Biochemist: The target is a NIPSNAP protein from Paraburkholderia: MFYELRTYICTPGRLHAVAERFEHPVLGIFHELGIQTIGFWTTEADSKSELIYLLKWNSEAERAEKMGAFLKDPRWLEAKLSSERDGPIVESFSAKTLTPTTFSALR

The starting nanobody, numbered sequentially, is: QVQLQESGGGLVEAGGSLRLSCLGSGLNVPFLLEGWFRQAPGKEREFVASILWVNGQTNYADSVKGRFTISRDNAKNTVYLQMSSLKPEDTAVYYCAGTKKELGVVWGQGTQVTVSS

Modelled complex:
């Protein structure tokens, strides 16, 4: 069991578009696939707008299966094309695998 | 550099047919999804049709179901949109687009389709 912290660095002025795409359709697809979401956050620091979210995985096999299915979902791919019709809305993306400490409330 | 180029647009009478082509170049691996969008004057660009690389699964906007067919020729790196039973409401600039990974969308420059009554 581990967590995955995912960070989108948004194109300036496009944070709302990124958030809207997560709200519809991404969260619905995550729910259908059984992807456990812990939370979604935004921040505006150092002249960057970011959308950050935390996922929980029981195993790497689960992550590979469910994230693989999500990335090929036509609703996701169509939303990606549509939301980026006036240019990219995300400049870069990163992910970190996290192991909770024994003192973490999220274990 | 990956590029998409549409062709086949033009003027056609209502009830007529056109076939649009979208030629891809500079592509090392195929797109996961390719699709067609259209934009009428004063309106937002809207989805028309899409095709998945892996299995050829297609999807269509309700307004074009039964009249338009999307297809792909992998050997030519070309996606087609066969348009039949055209209506004046189909008048728009048609764009092809594709995406491969979590980031990155490639758009063509568009081709004008005009349907006269």
């Amino acid at each position: 069991m581990f967590y995955e912290l995912r960070t989108y660095i948004c194109t300036p002025g496009r944070l709302h578009a990124v958030a809207e795409r997560f709200e519809h359709p991404v969260l619905g697809i995550f729910h259908e696939l059984g992807i456990q979401t812990i939370g979604f956050w935004t921040t505006e620091a150092d002249s960057k707008s970011e959308l950050i979210y935390l996922l929980k995985w029981n195993s790497e096999a689960e992550r590979a299966e469910k994230m693989g299915a999500f990335l090929k979902d036509p609703r996701w791919l169509e939303a990606k094309l549509s939301s980026e019709r006036d240019g990219p809305i995300v400049e870069s993306f990163s992910a970190k695998t996290l192991t909770p400490t024994t003192f973490s409330a999220l274990r | 550099q990956v590029q998409l180029q549409e062709s086949g647009g033009g003027l056609v009478e209502a009830g007529g047919s056109l076939r649009l082509s979208c030629l891809g170049s500079g592509l090392n691996v195929p797109f996961l999804l390719e699709g067609w969008f259209r934009q009428a004057p004063g309106k937002e660009r809207e989805f028309v049709a899409s095709i998945l690389w892996v299995n050829g699964q297609t999807n269509y906007a309700d307004s074009v179901k039964g009249r338009f067919t999307i297809s792909r020729d992998n050997a030519k790196n070309t996606v087609y949109l066969q348009m039949s039973s055209l209506k004046p409401e189909d008048t728009a600039v048609y764009y092809c687009a594709g995406t491969k990974k979590e980031l990155g969308v490639v758009w063509g420059q568009g081709t004008q389709v005009t349907v006269s009554s």

All structures and changes in binding here are computed, not measured.

What happens in the first round, with G98→L/K101→Q in the nanobody's CDR3?

Structural biologist: G98 grazes the target's L81, and K101 makes a backbone hydrogen bond to target K80. The pair is predicted to destabilize the complex, and no reliable binding mode emerges. Leucine may need more room than the glycine site offers.

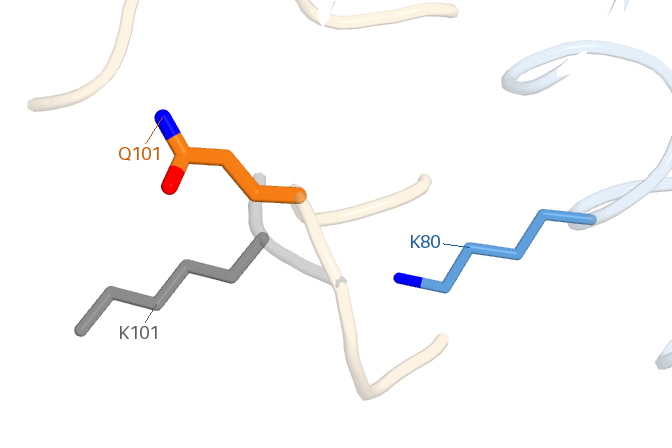
K101→Q near target K80, with the old side chain gray, the new one orange and target residues blue. Throughout, dashed lines are the polar contacts of just the one model drawn; the description keeps to bonds found in a majority of the models.

Biochemist: Next, N59→D/G98→T/L103→N?

Structural biologist: N59 in CDR2 hydrogen-bonds to target E78, G98 skims target L81, and L103 meets the target's V90 and S92 while its backbone bonds to K80. Predicted binding is reduced. The pose is uncertain, but aspartate could repel the target's glutamate.

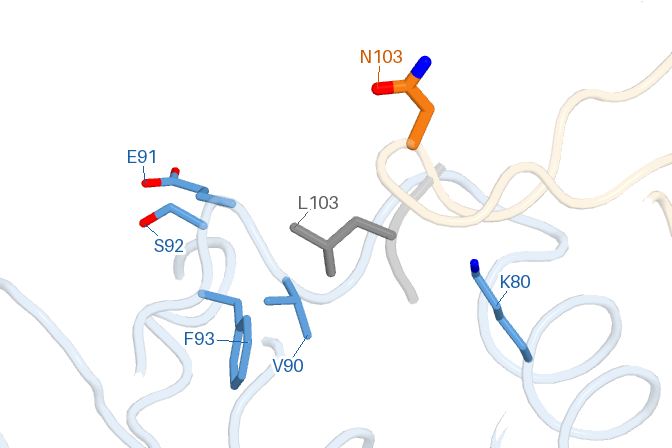
L103→N, overlaid on the earlier pose, with target K80 and V90 to F93.

Biochemist: What about L33→I/E34→R/Q57→R/L103→Q?

Structural biologist: L33 in CDR1 rests on the target's L77 and E78. E34 has no steady partner, Q57 brushes target P74, and L103 sits as before. This is a predicted gain and becomes the reference. I33 additionally reaches target L81, so its branched shape may suit that hydrophobic helix face. Neither arginine adds a contact, and Q103 keeps only the backbone bond. The four edits share the credit.

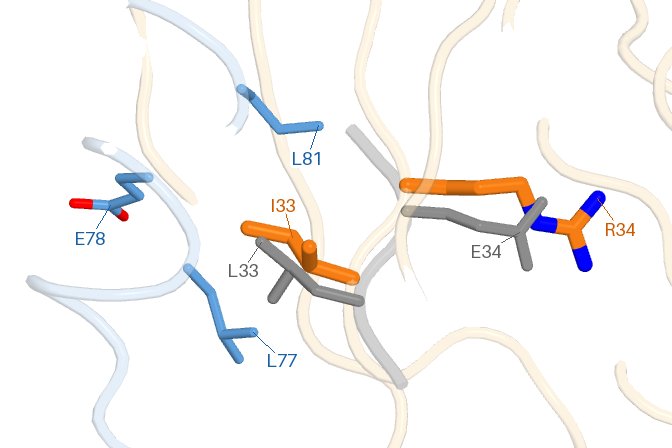
L33→I/E34→R with target L77, E78 and L81.

Biochemist: From there, I33→M/A97→F/G104→Q?

Structural biologist: I33 covers target L77, E78 and L81. In CDR3, A97 just reaches target L81, and G104 the target's K80 and E84. The set is predicted to be deleterious. The model cannot place the nanobody reliably; perhaps phenylalanine crowds the helix.

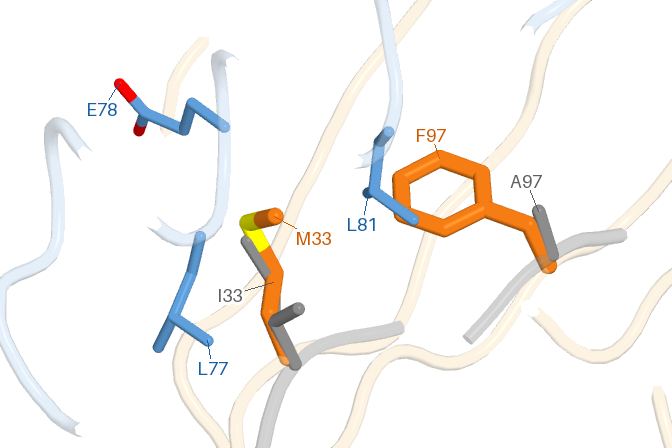
I33→M/A97→F, overlaid on the earlier pose, with target L77, E78 and L81.

Biochemist: And L52→M/G98→D?

Structural biologist: L52 in CDR2 lies against target P74, and G98 lightly touches target L81. The result is a predicted loss, with no trustworthy pose. A charge near that leucine could be costly to bury.

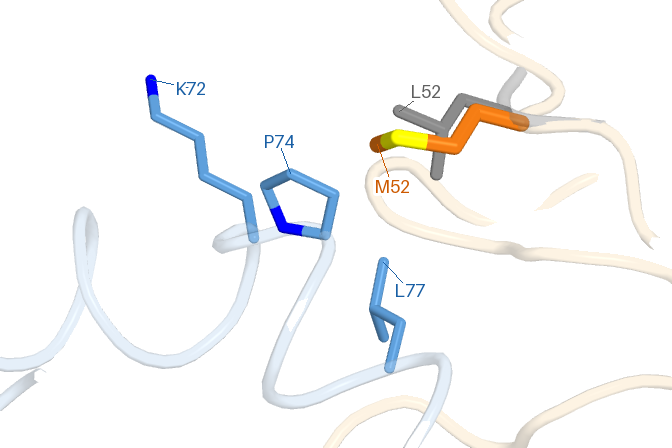
L52→M with target K72, P74 and L77.

Biochemist: How does L52→F/N59→K/K100→N fare?

Structural biologist: L52 contacts target P74, while N59 now only grazes target E78, as K100 does target K80. Predicted binding is sharply reduced, and the pose is unresolved. Lysine might seem a natural partner for E78, but any such benefit fails to carry this combination.

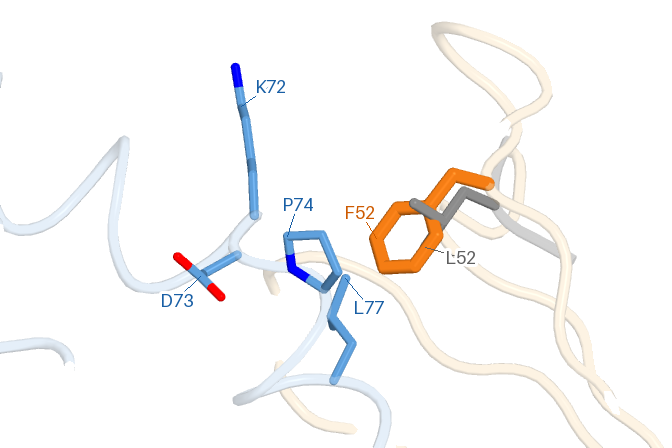
L52→F with target K72, D73, P74 and L77.

Biochemist: What of T99→V/K101→L in CDR3?

Structural biologist: T99 touches and hydrogen-bonds to target K80, and K101 leans on target L71. These edits are predicted to stabilize the complex, so both enter the reference. V99 gives up the hydrogen bond but contacts the target's L77, K80 and L81, while L101 stays on L71. Swapping threonine's hydroxyl for a methyl plausibly suits the leucines, though the edits are not tested separately.

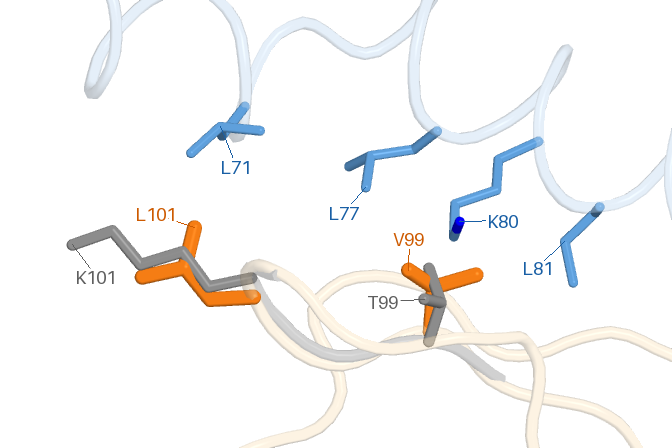
T99→V/K101→L with target L71, L77, K80 and L81.

Biochemist: Then I33→L/N55→D/Q103→G/G104→Q?

Structural biologist: I33 spans target L77, E78 and L81, N55 in CDR2 has no steady partner, and Q103 and G104 skim target K80. A large loss is predicted. L33 keeps the same partners, G103 makes a backbone bond to K80, and polar contacts appear elsewhere. The nanobody's F37 loses target R85 and its E102 loses target L71, but the contacts hardly explain so large a drop.

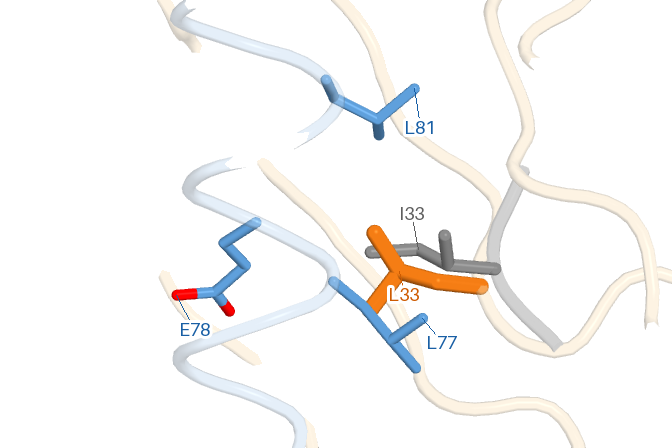
I33→L with target L77, E78 and L81.

Biochemist: What does L32→I/N59→A/G98→D do?

Structural biologist: L32 in CDR1 sits against target L77; N59 and G98 have glancing contacts with the target's E78 and L81, respectively. It is predicted to destabilize the complex strongly, leaving no dependable pose. Every replacement of G98 so far accompanies a loss, suggesting tight space or a backbone shape that needs glycine.

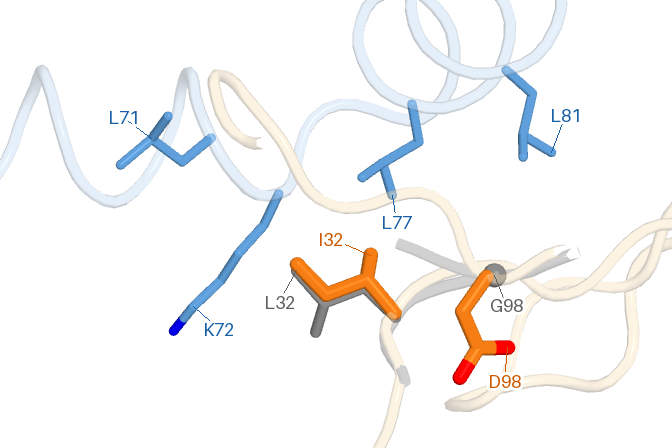
L32→I/G98→D, overlaid on the earlier pose, with target L71, K72, L77 and L81.

Biochemist: And L32→F/S50→P/G104→D/V105→Y?

Structural biologist: L32 meets target L77, S50 in CDR2 brushes target L81, and G104 brushes target K80. V105 lies across the target's K80, L81 and E84. This is predicted to be highly deleterious. The placement is uncertain, but proline could distort its strand and the aromatic rings could crowd the interface.

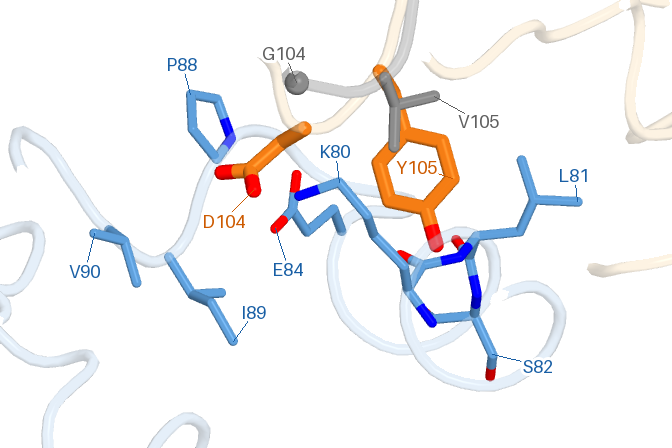
V105→Y/G104→D, overlaid on the earlier pose, with target residues including K80, L81 and E84.

Biochemist: How about L32→F/L52→R?

Structural biologist: These leucines contact the target's L77 and P74, respectively. Predicted binding is greatly reduced, with no credible pose. Both partners are nonpolar and may fit leucine better than a broad ring or a long, charged side chain.

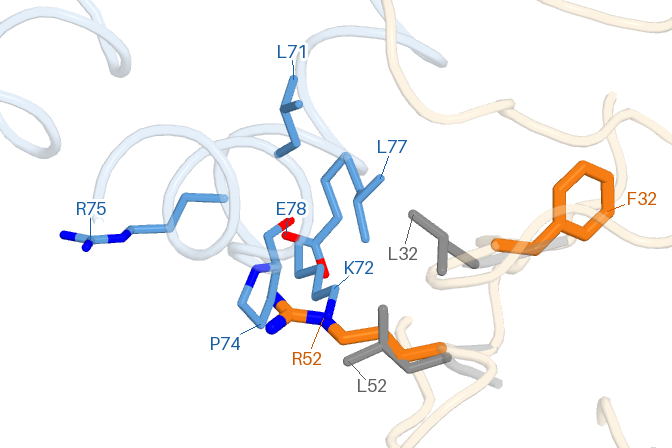
L52→R/L32→F, overlaid on the earlier pose, with target residues including P74, L77 and E78.

Biochemist: Next, S50→T/V99→P/V105→A?

Structural biologist: S50 grazes target L81. Both valines touch the target's K80 and L81, with V99 also reaching L77 and V105 reaching E84. The predicted loss is large and the binding mode unclear. Proline may bend CDR3 unfavorably, while alanine offers less surface to bury.

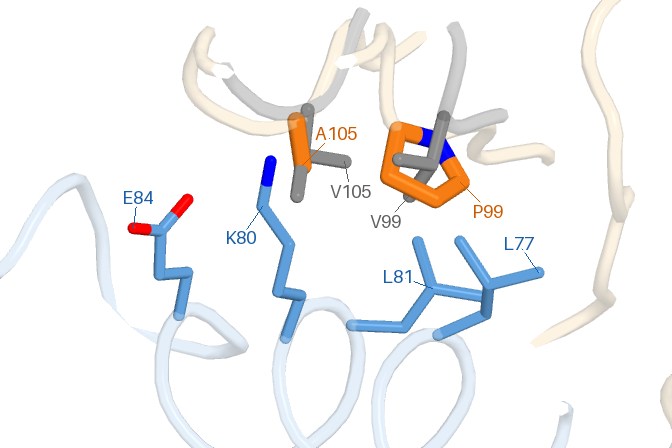
V99→P/V105→A with target L77, K80, L81 and E84.

Biochemist: What comes of N55→D/K100→N/G104→Q?

Structural biologist: N55 and K100 have no steady partners, and G104 only skims target K80. The combination is predicted to be beneficial and becomes the reference. None of the new residues holds a contact, but the nanobody's Q103 now lies against target L71 and hydrogen-bonds to its backbone and to target W76. The nanobody's L101 and E102 leave L71, suggesting that CDR3 rearranges. All three edits appeared in earlier predicted losses, so a losing set need not condemn each member.

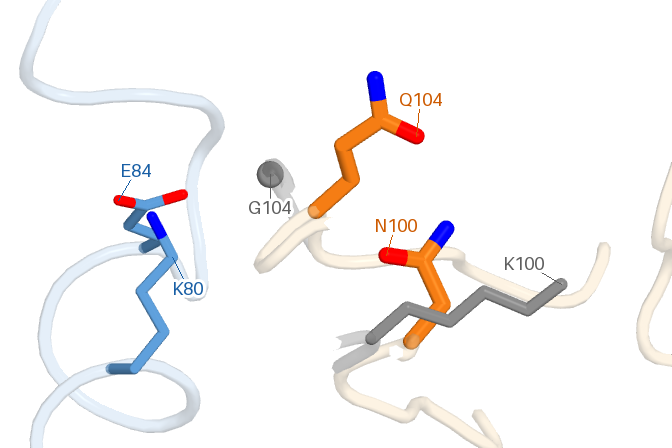
G104→Q/K100→N with target K80 and E84.

Biochemist: And V29→G/I33→L in CDR1?

Structural biologist: V29 makes no steady contact, while I33 touches target L77, E78 and L81. Predicted binding is reduced. L33 misses L81, and the nanobody's V99 and R45 lose contacts with the target's K80 and R85, respectively. Leucine may fit less snugly, though glycine could also loosen the loop.

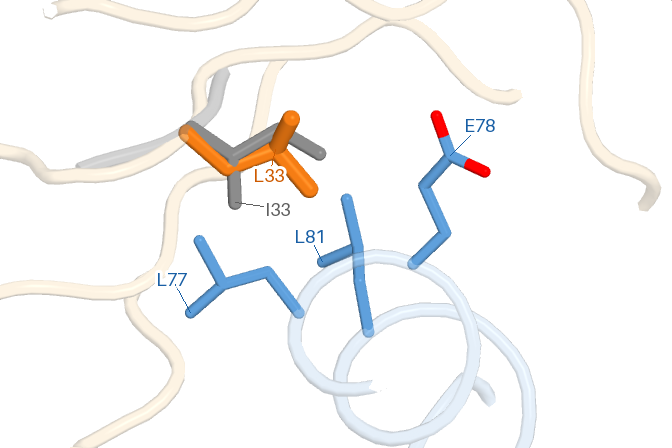
I33→L with target L77, E78 and L81.

Biochemist: What about L32→V/G35→V/N59→P/G98→A?

Structural biologist: L32 contacts target L77, N59 now rests on target E78, and both glycines lie just within reach of target L81. The edits are predicted to destabilize the complex severely. With no reliable pose, I can only suggest that filling both glycine sites leaves too little room for L81, or that proline disturbs CDR2.

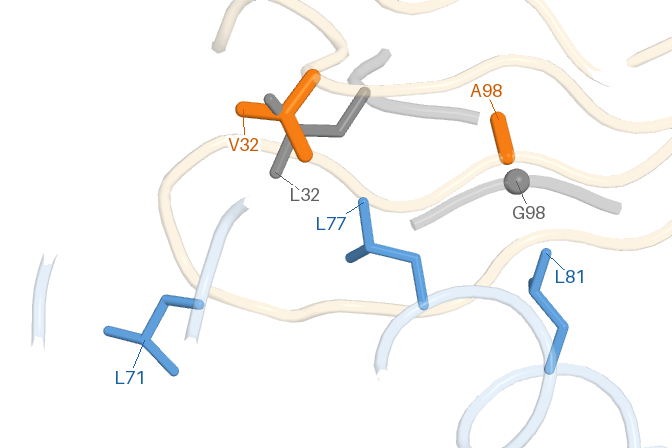
L32→V/G98→A, overlaid on the earlier pose, with target L71, L77 and L81.

Biochemist: Then I33→A/L52→P/N59→W/V99→I?

Structural biologist: I33 and V99 share the target's L77 and L81, also touching E78 and K80, respectively. L52 meets target P74, and N59 target E78. This gives a large predicted loss. I99 and P52 keep their partners, and W59 shifts to the target's P74 and R75. A33 retains only L77, which the nanobody's L32 no longer touches, so thinner hydrophobic packing is a likely contributor.

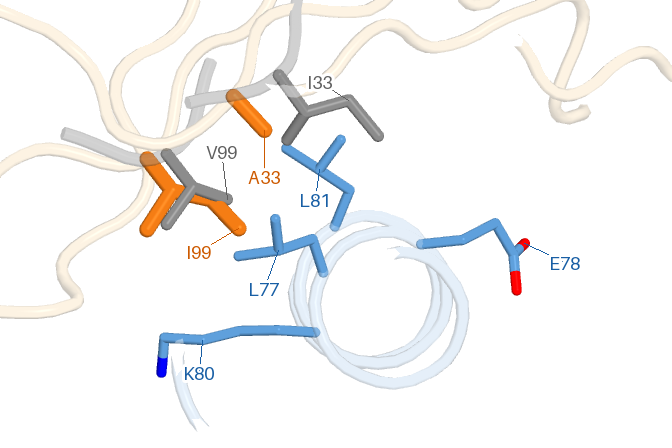
V99→I/I33→A with target L77, E78, K80 and L81.

Biochemist: How does W53→S/N59→L in CDR2 turn out?

Structural biologist: W53 has no steady partner, and N59 lies against target E78. Predicted binding is improved, making this the reference. S53 holds no contact, and L59 stays on E78. The nanobody's R57 now forms a salt bridge with E78 and rests on target P74. Either edit might help the arginine settle there.

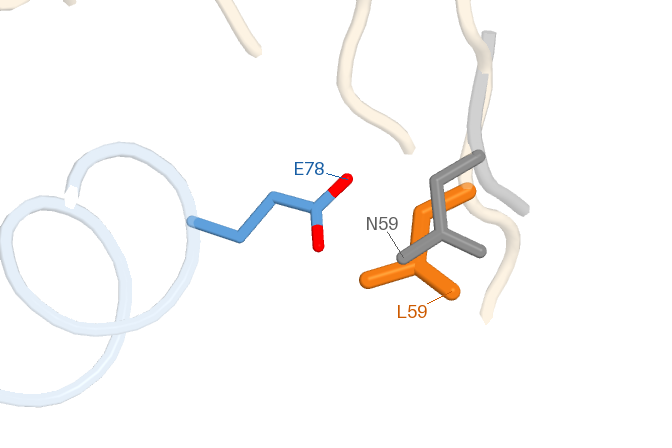
N59→L with target E78.

Biochemist: And I33→L/L59→N?

Structural biologist: I33 reaches target L77, E78 and L81, and L59 touches E78. These reversions are predicted to be deleterious. The nanobody's N59 and S50 hydrogen-bond to E78, but its R57 loses both the salt bridge and target P74, and L33 again misses L81. The new hydrogen bonds apparently do not compensate.

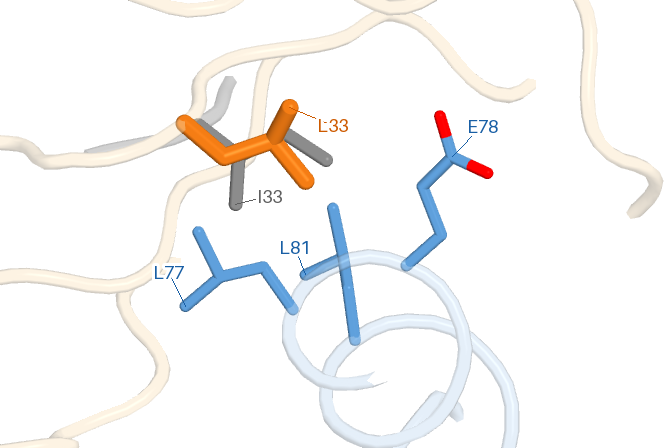
I33→L with target L77, E78 and L81.

Biochemist: What happens with S50→D/L52→Y/R57→S/L59→Y?

Structural biologist: S50 brushes the target's E78 and L81. L52 and R57 contact target P74, while R57 pairs with E78 and L59 rests against it. A large loss is predicted. Y52 hydrogen-bonds to E78 and the P74 backbone, but S57 has no partner and Y59 scarcely reaches E78. D50 puts a negative charge beside that glutamate, so trading attraction for repulsion probably hurts.

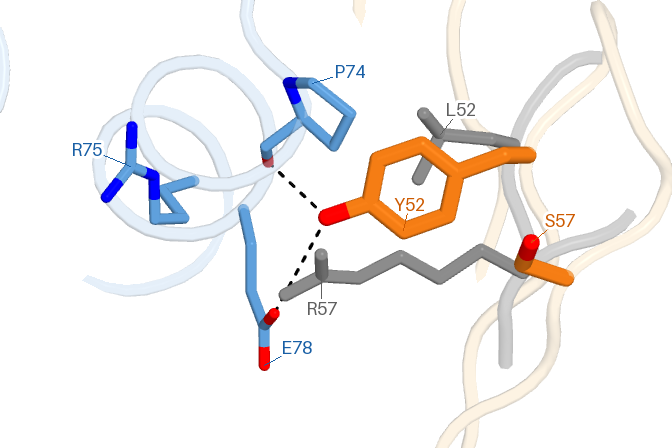
L52→Y/R57→S with target P74, R75 and E78.

Biochemist: Which design comes out best overall?

Structural biologist: The reference from round 17, with a confidently modelled interface and predicted binding greatly improved over the start. It carries L33→I/E34→R/W53→S/N55→D/Q57→R/N59→L/T99→V/K100→N/K101→L/L103→Q/G104→Q.

Its sequence is: QVQLQESGGGLVEAGGSLRLSCLGSGLNVPFLIRGWFRQAPGKEREFVASILSVDGRTLYADSVKGRFTISRDNAKNTVYLQMSSLKPEDTAVYYCAGVNLEQQVVWGQGTQVTVSS

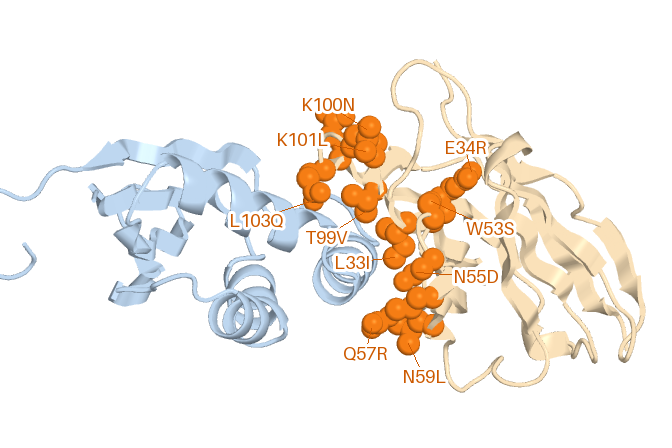
The final complex, with the target pale blue, the nanobody pale orange and side chains that differ from the start as orange spheres.

Biochemist: So what does this target want from a binder?

Structural biologist: The predictions favor medium-sized hydrophobic side chains along the target helix bearing L77 and L81. The nanobody's I33 and V99 touch both leucines, L32 adds to L77, and L52 covers target P74. Its V105 lies against the target's K80 and E84, while framework F37 covers target L81, S82 and R85, with W107 also on R85.

Around that patch, they favor arginine at nanobody position 57 to pair with target E78, and leucine at 59 alongside. Glutamine at 103 supplies hydrogen bonds to target W76 and the L71 backbone, and its own backbone bonds to target K80.

The predictions argue against acidic residues near target E78, prolines at these contact sites, shrinking I33, and replacing the nanobody's L32, L52 or G98. Extra hydrogen bonds alone do not ensure a predicted gain. Since every round combines edits, these preferences remain inferences about individual positions.